Researcher: The target is a bacterial type II toxin-antitoxin system RelE/ParE family toxin.

Target sequence: TGQKVFPKSLEDEVAVEINRLQYGLSPLRKTKAMNGLGQGVIEWVKNGKPAYRMVYVVGKKAVYVLHAFSKTSDGTPKSEEDTIKLRYKMLPKDF

Starting minibinder: SPIGVLFIDWPEGMLIVPYDQYSPEEIVQILEDARKNSGVSDEEFERAVERALEDVRRLRRARRR

This is the structural model for those sequences.
């Protein structure tokens, strides 16, 4: 999952979540639609200190994880949103 | 890497996780389609594909046990 943003134990939890998405199931943790970043963009939310976010879309043939990051404040920082928008544009035309 | 998940590890960190039902040839095609818009180098892409296919083979062998 996310490069070196997540600790090892969180990687295992995220793997379970991504595996559920691979089979058309909802993640176990809360998600929310990310208005304005792209149609179908969803944010997976793990609260805590630090909090963690994984942002993805569910495509026809694959799950695309656009960004993963840790945070210490509410909301998604502008820089993280810019990254998500950039990667959304990298998606295949009919993802 | 996540259990049962394939991904491309690009410098920008985007992961592409084909659904588990696809053949190796289909996985390569899915990754090729994702590459078209990314600007990933040929070498970086080839390594990502090799890792993805190796992960699939490893996980499928483990499930048979």
């Amino acid at each position: 999952t996310g490069q070196k943003v997540f600790p090892k134990s969180l990687e295992d939890e995220v793997a379970v979540e991504i595996n559920r998405l691979q089979y058309g199931l909802s993640p176990l943790r809360k998600t929310k639609a990310m208005n304005g970043l792209g149609q179908g963009v969803i944010e997976w939310v793990k609260n805590g200190k630090p909090a963690y976010r994984m942002v993805y879309v569910v495509g026809k043939k694959a799950v695309y994880v656009l960004h993963a990051f840790s945070k210490t404040s509410d909301g998604t920082p502008k820089s993280e949103e810019d990254t998500i928008k950039l990667r959304y544009k990298m998606l295949p035309k009919d993802f | 890497s996540p259990i049962g998940v394939l991904f491309i590890d690009w410098p920008e960190g985007m992961l592409i996780v084909p659904y588990d039902q696809y053949s190796p040839e289909e996985i390569v095609q899915i990754l090729e389609d994702a590459r078209k818009n990314s600007g990933v180098s040929d070498e970086e892409f080839e390594r990502a594909v090799e890792r993805a296919l190796e992960d699939v083979r490893r996980l499928r062998r483990a499930r048979r046990r």

Modeller: All structures and binding changes here are computed predictions, not laboratory measurements.

Researcher: What does L15V, in the binder's second strand, do?

Modeller: Predicted affinity decreases sharply, so the starting design remains the current lead. Binder Leu15 rests against target Val65, and their backbones share a hydrogen bond. With valine, no reliable complex emerges. Valine generally suits strands, so leucine's particular reach and shape may be what matters.

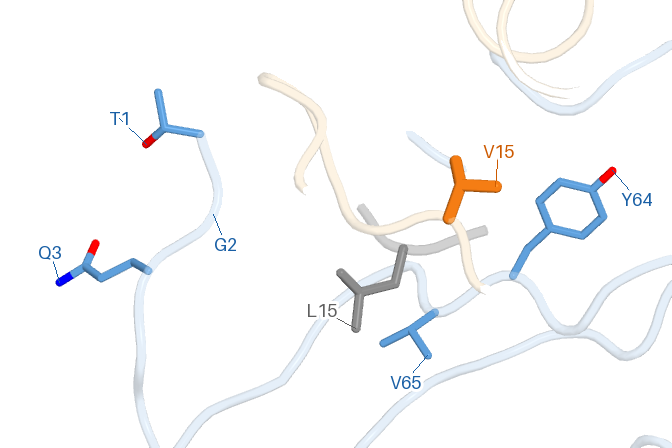
L15V is shown with the old side chain in gray, the new one in orange, and target residues including Tyr64 and Val65 in blue. Here and below, any dashes link polar atoms that lie close in one sampled model; only those that persist from model to model count as bonds in the text.

Researcher: How about I3F in the opening loop, with R35K in the first helix?

Modeller: Predicted binding is essentially unchanged, and neither edit is kept. Binder Ile3 has no consistent partner here, whereas phenylalanine reaches Ala15, Val16 and Asn19 on a target helix. Binder position 35 makes no lasting contact as either residue. The added contacts bring the pair no evident benefit.

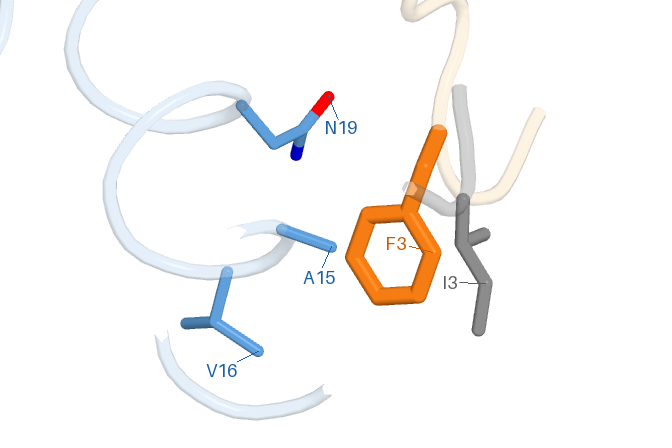
I3F is shown with target Ala15, Val16 and Asn19.

Researcher: And M14F, in the second strand?

Modeller: It is predicted to bind far worse and is dropped. Binder Met14 nestles against target Leu66, Arg87 and Met90, but the variant cannot be placed reliably. A flexible methionine may follow this surface better than a rigid ring.

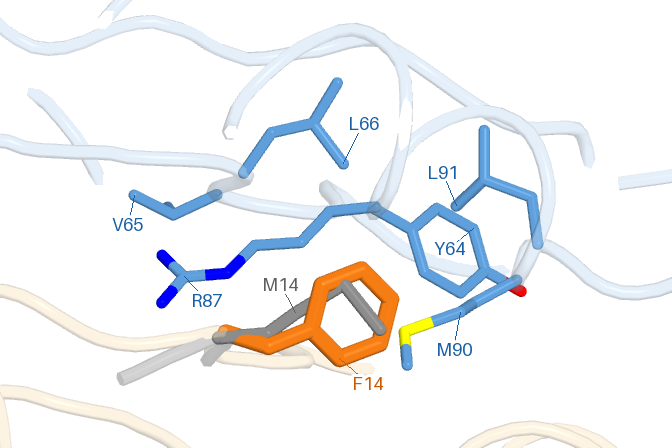
M14F is shown with target residues including Leu66, Arg87 and Met90.

Researcher: What happens with E12G, in the loop before that strand?

Modeller: Predicted affinity increases, making this the current lead. Both glutamate and glycine hydrogen-bond to target Arg87 through their backbone, so that bond needs no acidic side chain. Elsewhere, binder Tyr19 gains a hydrogen bond to the backbone of target Ala62. Glycine's flexibility may help the neighbouring strand settle.

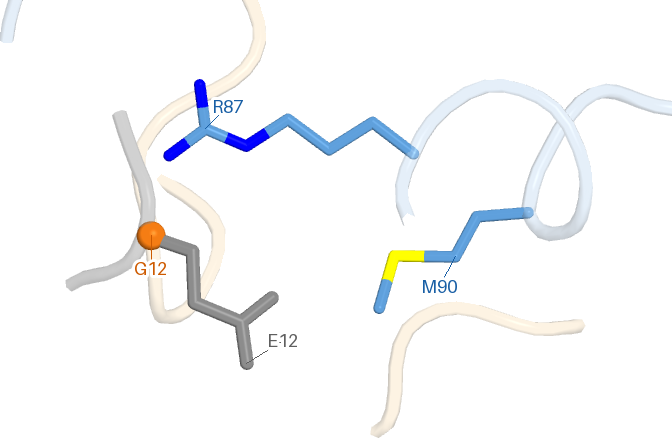
E12G is shown with target Arg87 and Met90.

Researcher: The next trial combines I16W and P18D in the second strand with Y22K in the following loop. How does it fare?

Modeller: Predicted affinity decreases steeply, and the current lead stands. There, binder Ile16 meets target Tyr64, the backbone of binder Pro18 hydrogen-bonds to target Gln22, and binder Tyr22 lies against target Lys61. The variant has no dependable placement. Tryptophan's bulk, the loss of proline's rigidity or repulsion between lysines could each contribute.

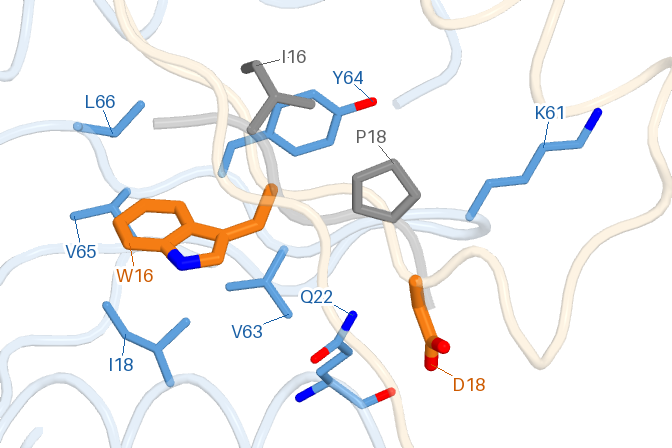
I16W and P18D are laid onto the earlier design's pose, with target residues including Gln22 and Tyr64.

Researcher: What about I3F, V5F and L15F, spanning the opening loop and both strands?

Modeller: This variant is predicted to bind much worse and is set aside. In the current lead, binder Ile3 touches target Ala15, binder Val5 grazes target Gln22, and binder Leu15 pairs with target Val65. The phenylalanines yield no convincing complex. I3F appeared tolerable earlier and position 15 sensitive, which casts suspicion on L15F without isolating it.

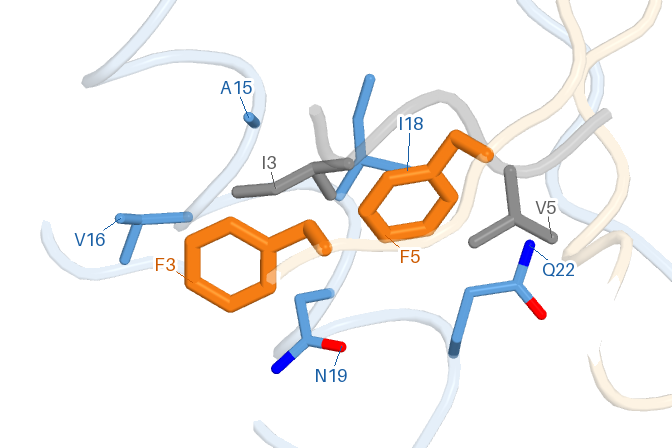
V5F and I3F are shown with target Ala15, Val16, Ile18, Asn19 and Gln22.

Researcher: And V5Y in the first strand, with R65Q at the binder's C-terminus?

Modeller: The pair is predicted to bind better, and both edits join the current lead. Where valine only brushed target Gln22, tyrosine covers target Ala15, Ile18, Asn19 and Gln22, hydrogen-bonding to the amide-bearing Asn19 and Gln22. Binder position 65 has no steady contact before or after, so tyrosine is the likelier contributor, though it is not tested alone.

The binder also shifts. Its Phe7 gains target Glu11 and Val14, its Met14 trades target Arg87 for Phe6, and its Leu15 loses both packing and backbone pairing with target Val65.

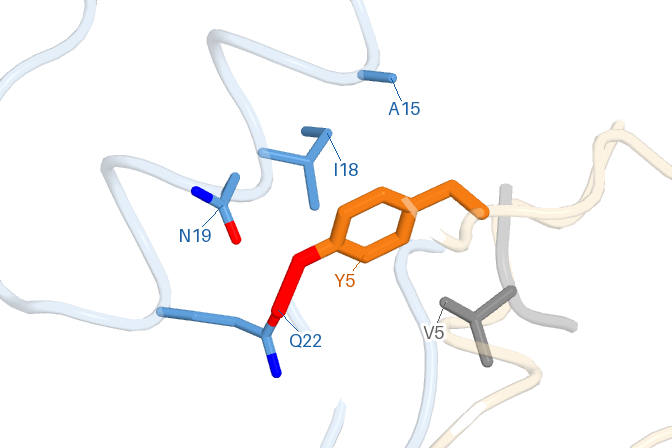
V5Y is shown with target Ala15, Ile18, Asn19 and Gln22.

Researcher: What comes of I3K together with the first-strand edit D9N?

Modeller: There is a large decrease in predicted affinity, so neither is kept. Binder Ile3 now lies against target Ala15 and Val16, and binder Asp9 against target Gln3. Neither replacement holds those contacts, and binder Met14 loses target Phe6. A charged lysine plausibly suits the small nonpolar patch poorly, but this trial cannot separate the edits.

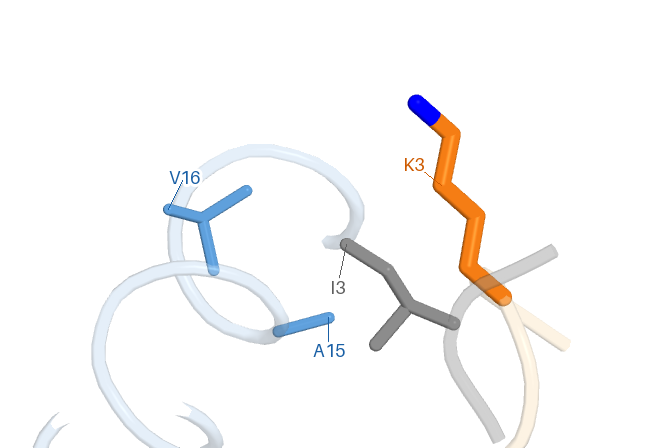
I3K is shown with target Ala15 and Val16.

Researcher: How does F7N, in the first strand, compare?

Modeller: It is predicted to bind worse, so binder Phe7 stays. Its ring covers target Glu11, Val14 and Ala15, while the smaller, polar asparagine finds no stable partner. The binder moves, and its Tyr5 loses the hydrogen bonds to target Asn19 and Gln22. Contacts appear elsewhere, including restored pairing between binder Leu15 and target Val65, but apparently do not compensate. The ring probably helps seat the strand against the target helix.

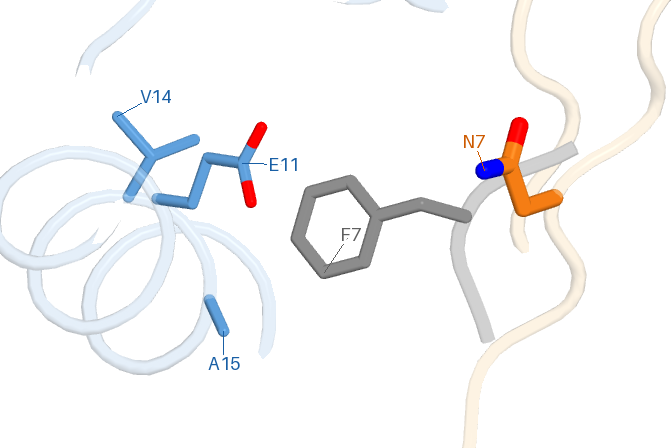
F7N is shown with target Glu11, Val14 and Ala15.

Researcher: What about M14F in this background, with D33E in the first helix?

Modeller: Predicted affinity decreases greatly, and both are discarded. Binder Met14 now touches target Phe6 and Val65, pairing with the latter's backbone. Phenylalanine instead meets target Tyr64, Leu66, Met90 and Leu91 in a shifted complex. Binder Phe7 loses target Glu11 and Val14, and binder Ala34 loses target Tyr64. Either acid at binder position 33 only skims target Pro92. Given the earlier M14F result, the ring may be drawing the binder out of a better arrangement.

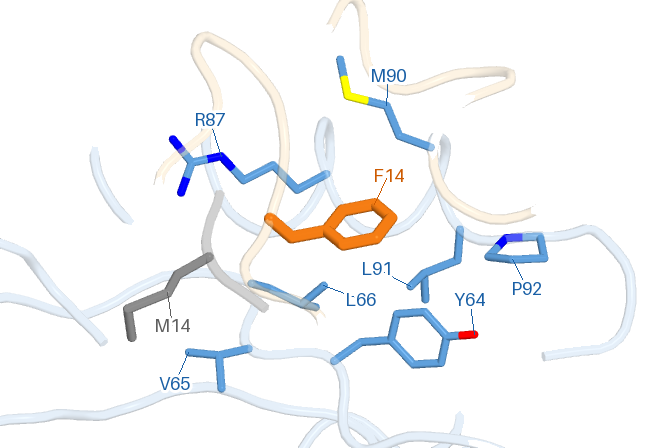
M14F is shown with target residues including Tyr64, Leu66, Met90 and Leu91.

Researcher: And F7N combined with A34E, in the first helix?

Modeller: That combination is predicted to bind far worse, leaving the current lead unchanged. No trustworthy complex emerges. Besides removing the ring that covers target Glu11, Val14 and Ala15, it puts a longer, charged residue where binder Ala34 meets target Tyr64. F7N alone costs less, suggesting that glutamate adds its own penalty.

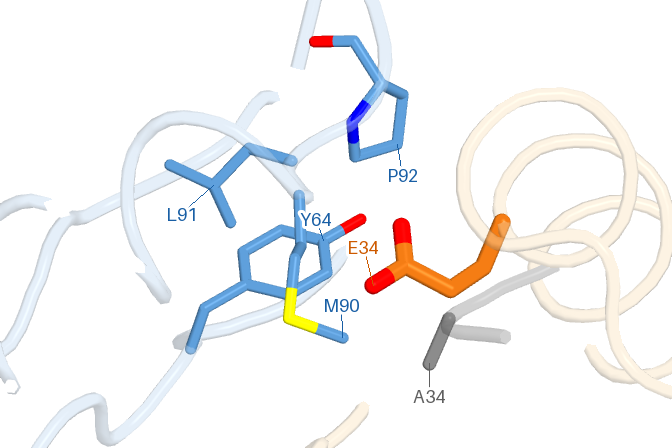
A34E is shown with target Tyr64, Met90, Leu91 and Pro92.

Researcher: What do I3V, D9L and the first-helix edit S38F do together?

Modeller: Predicted affinity decreases sharply, and none carries forward. Binder Ile3 contacts target Ala15 and Val16, binder Asp9 meets target Gln3, and binder Ser38 just reaches target Met90. All the replacements are nonpolar, but the variant's placement is too uncertain to show which is responsible.

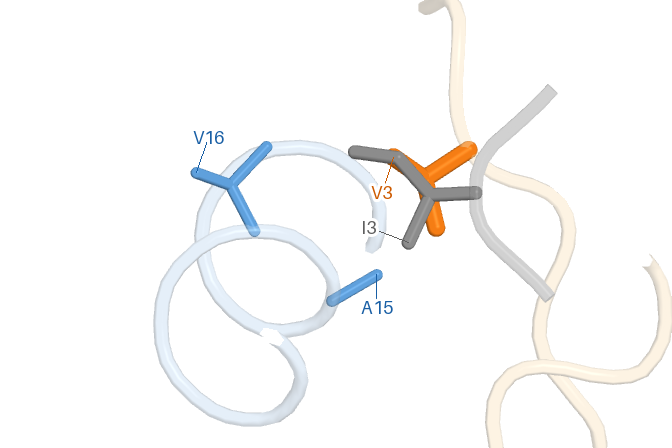
I3V is shown with target Ala15 and Val16.

Researcher: And S38L alone?

Modeller: It is predicted to bind worse, so serine stays. Leucine makes fuller contact with target Met90 than serine does, seemingly a reasonable nonpolar match. The contacts do not explain the decrease.

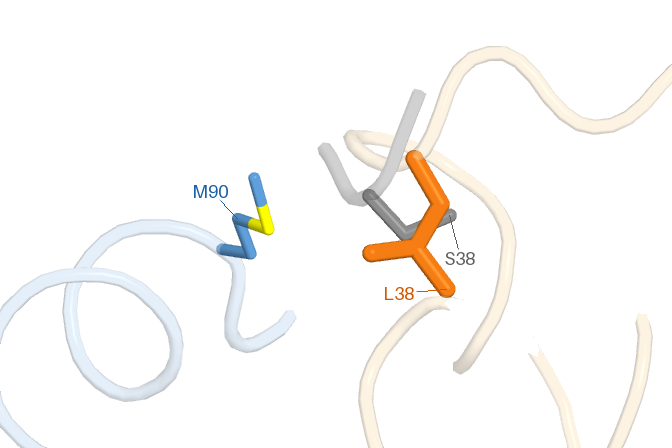
S38L is shown with target Met90.

Researcher: How about the loop edit Y22D, with L53I in the second helix?

Modeller: The pair is predicted to bind much worse and is dropped. Binder Tyr22 lies along target Lys61 and hydrogen-bonds to its backbone, while binder Leu53 has no regular target partner. The variant settles into no clear binding arrangement. Aspartate complements lysine's charge but may be unable to replace tyrosine's reach and surface; L53I could also disturb the binder's own fold.

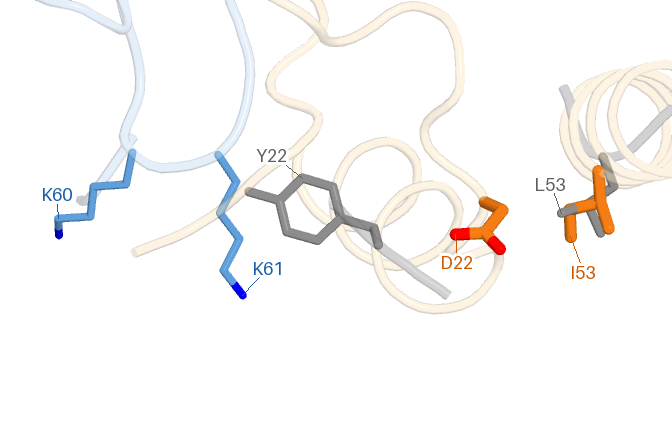
Y22D and L53I are laid onto the earlier design's pose, with target Lys60 and Lys61.

Researcher: What does P24E, in the first helix, do?

Modeller: Predicted affinity increases, and this becomes the current lead. Neither proline nor glutamate consistently touches the target, so contacts offer no explanation. An effect on the helix or on overall charge is possible.

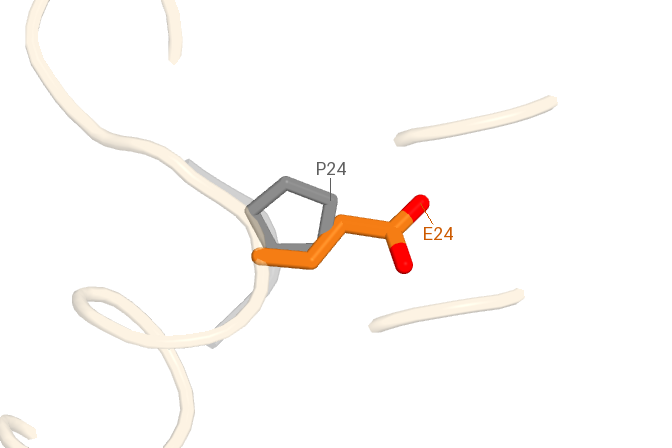
P24E is shown with no target residue close enough to draw.

Researcher: And Y5M and D9N in the first strand, with N37F in the first helix?

Modeller: The variant is predicted to bind better, and all three edits are kept. Binder Asn37 touched target Met90 and hydrogen-bonded to the backbone of target Leu91. Phenylalanine spreads across the largely nonpolar patch of target Tyr64, Leu66, Met90 and Leu91, and its backbone bonds to that of Met90.

Binder Met5 retains target Ala15, Ile18 and Asn19 without tyrosine's hydrogen bonds. Binder Asp9 had bonded to the backbone of target Thr1 and Gly2, whereas asparagine only brushes target Gly2, Gln3 and Glu11. Elsewhere, the backbones of binder Pro11 and Gly12 gain bonds to target Arg87, and binder Ile3 reaches target Asn19, while binder Ile16 and Ala34 lose target Ile18 and Tyr64, respectively. The new ring is a plausible contributor, but no trial isolates it.

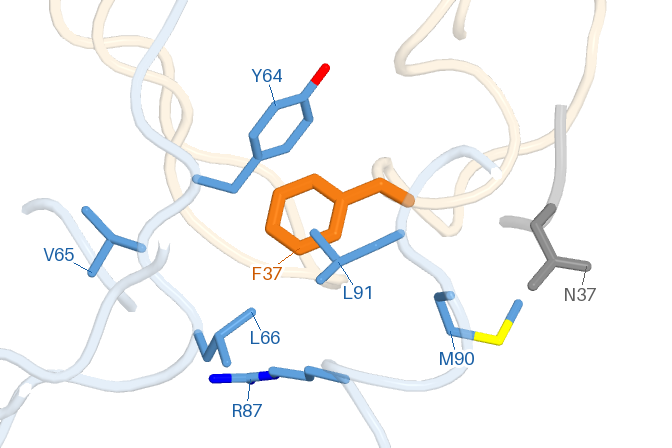
N37F is shown with the old binder laid onto the new pose, with target residues including Tyr64, Leu66, Met90 and Leu91.

Researcher: Which design is best overall?

Modeller: That last variant, which is predicted to bind far better than the start. It carries V5M, D9N, E12G, P24E, N37F and R65Q.

Final sequence: SPIGMLFINWPGGMLIVPYDQYSEEEIVQILEDARKFSGVSDEEFERAVERALEDVRRLRRARRQ

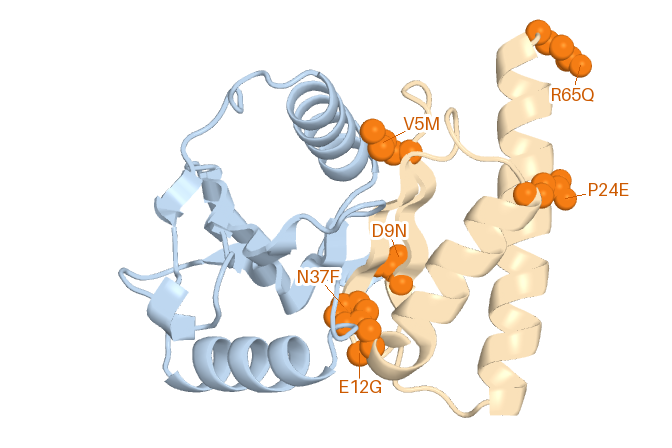
The whole final complex is shown with the target in pale blue, the binder in pale orange, and side chains that differ from the start as orange spheres.

Researcher: What does this target want from a binder?

Modeller: The predictions favor a paired strand flanked by nonpolar packing. Binder Met14 and Ile16 pair with the backbones of target Val65 and Val63, while binder Leu15 rests on target Ala62 and Tyr64. Against the target helix from Glu11 to Asn19, they favor isoleucine at binder position 3, methionine or tyrosine at 5, and phenylalanine at 7. The best design also sets aromatic Tyr22 against target Lys61, Phe37 against the patch around target Met90, and a glycine-containing loop beside target Arg87.

They disfavor phenylalanine at binder position 14, valine at 15, asparagine at 7 and leucine at 38. Charged residues at binder positions 3, 22 and 34 also look risky, though that evidence comes only from combined edits. Extra contact alone does not ensure higher predicted affinity, so judge each side chain by what happens to the whole interface.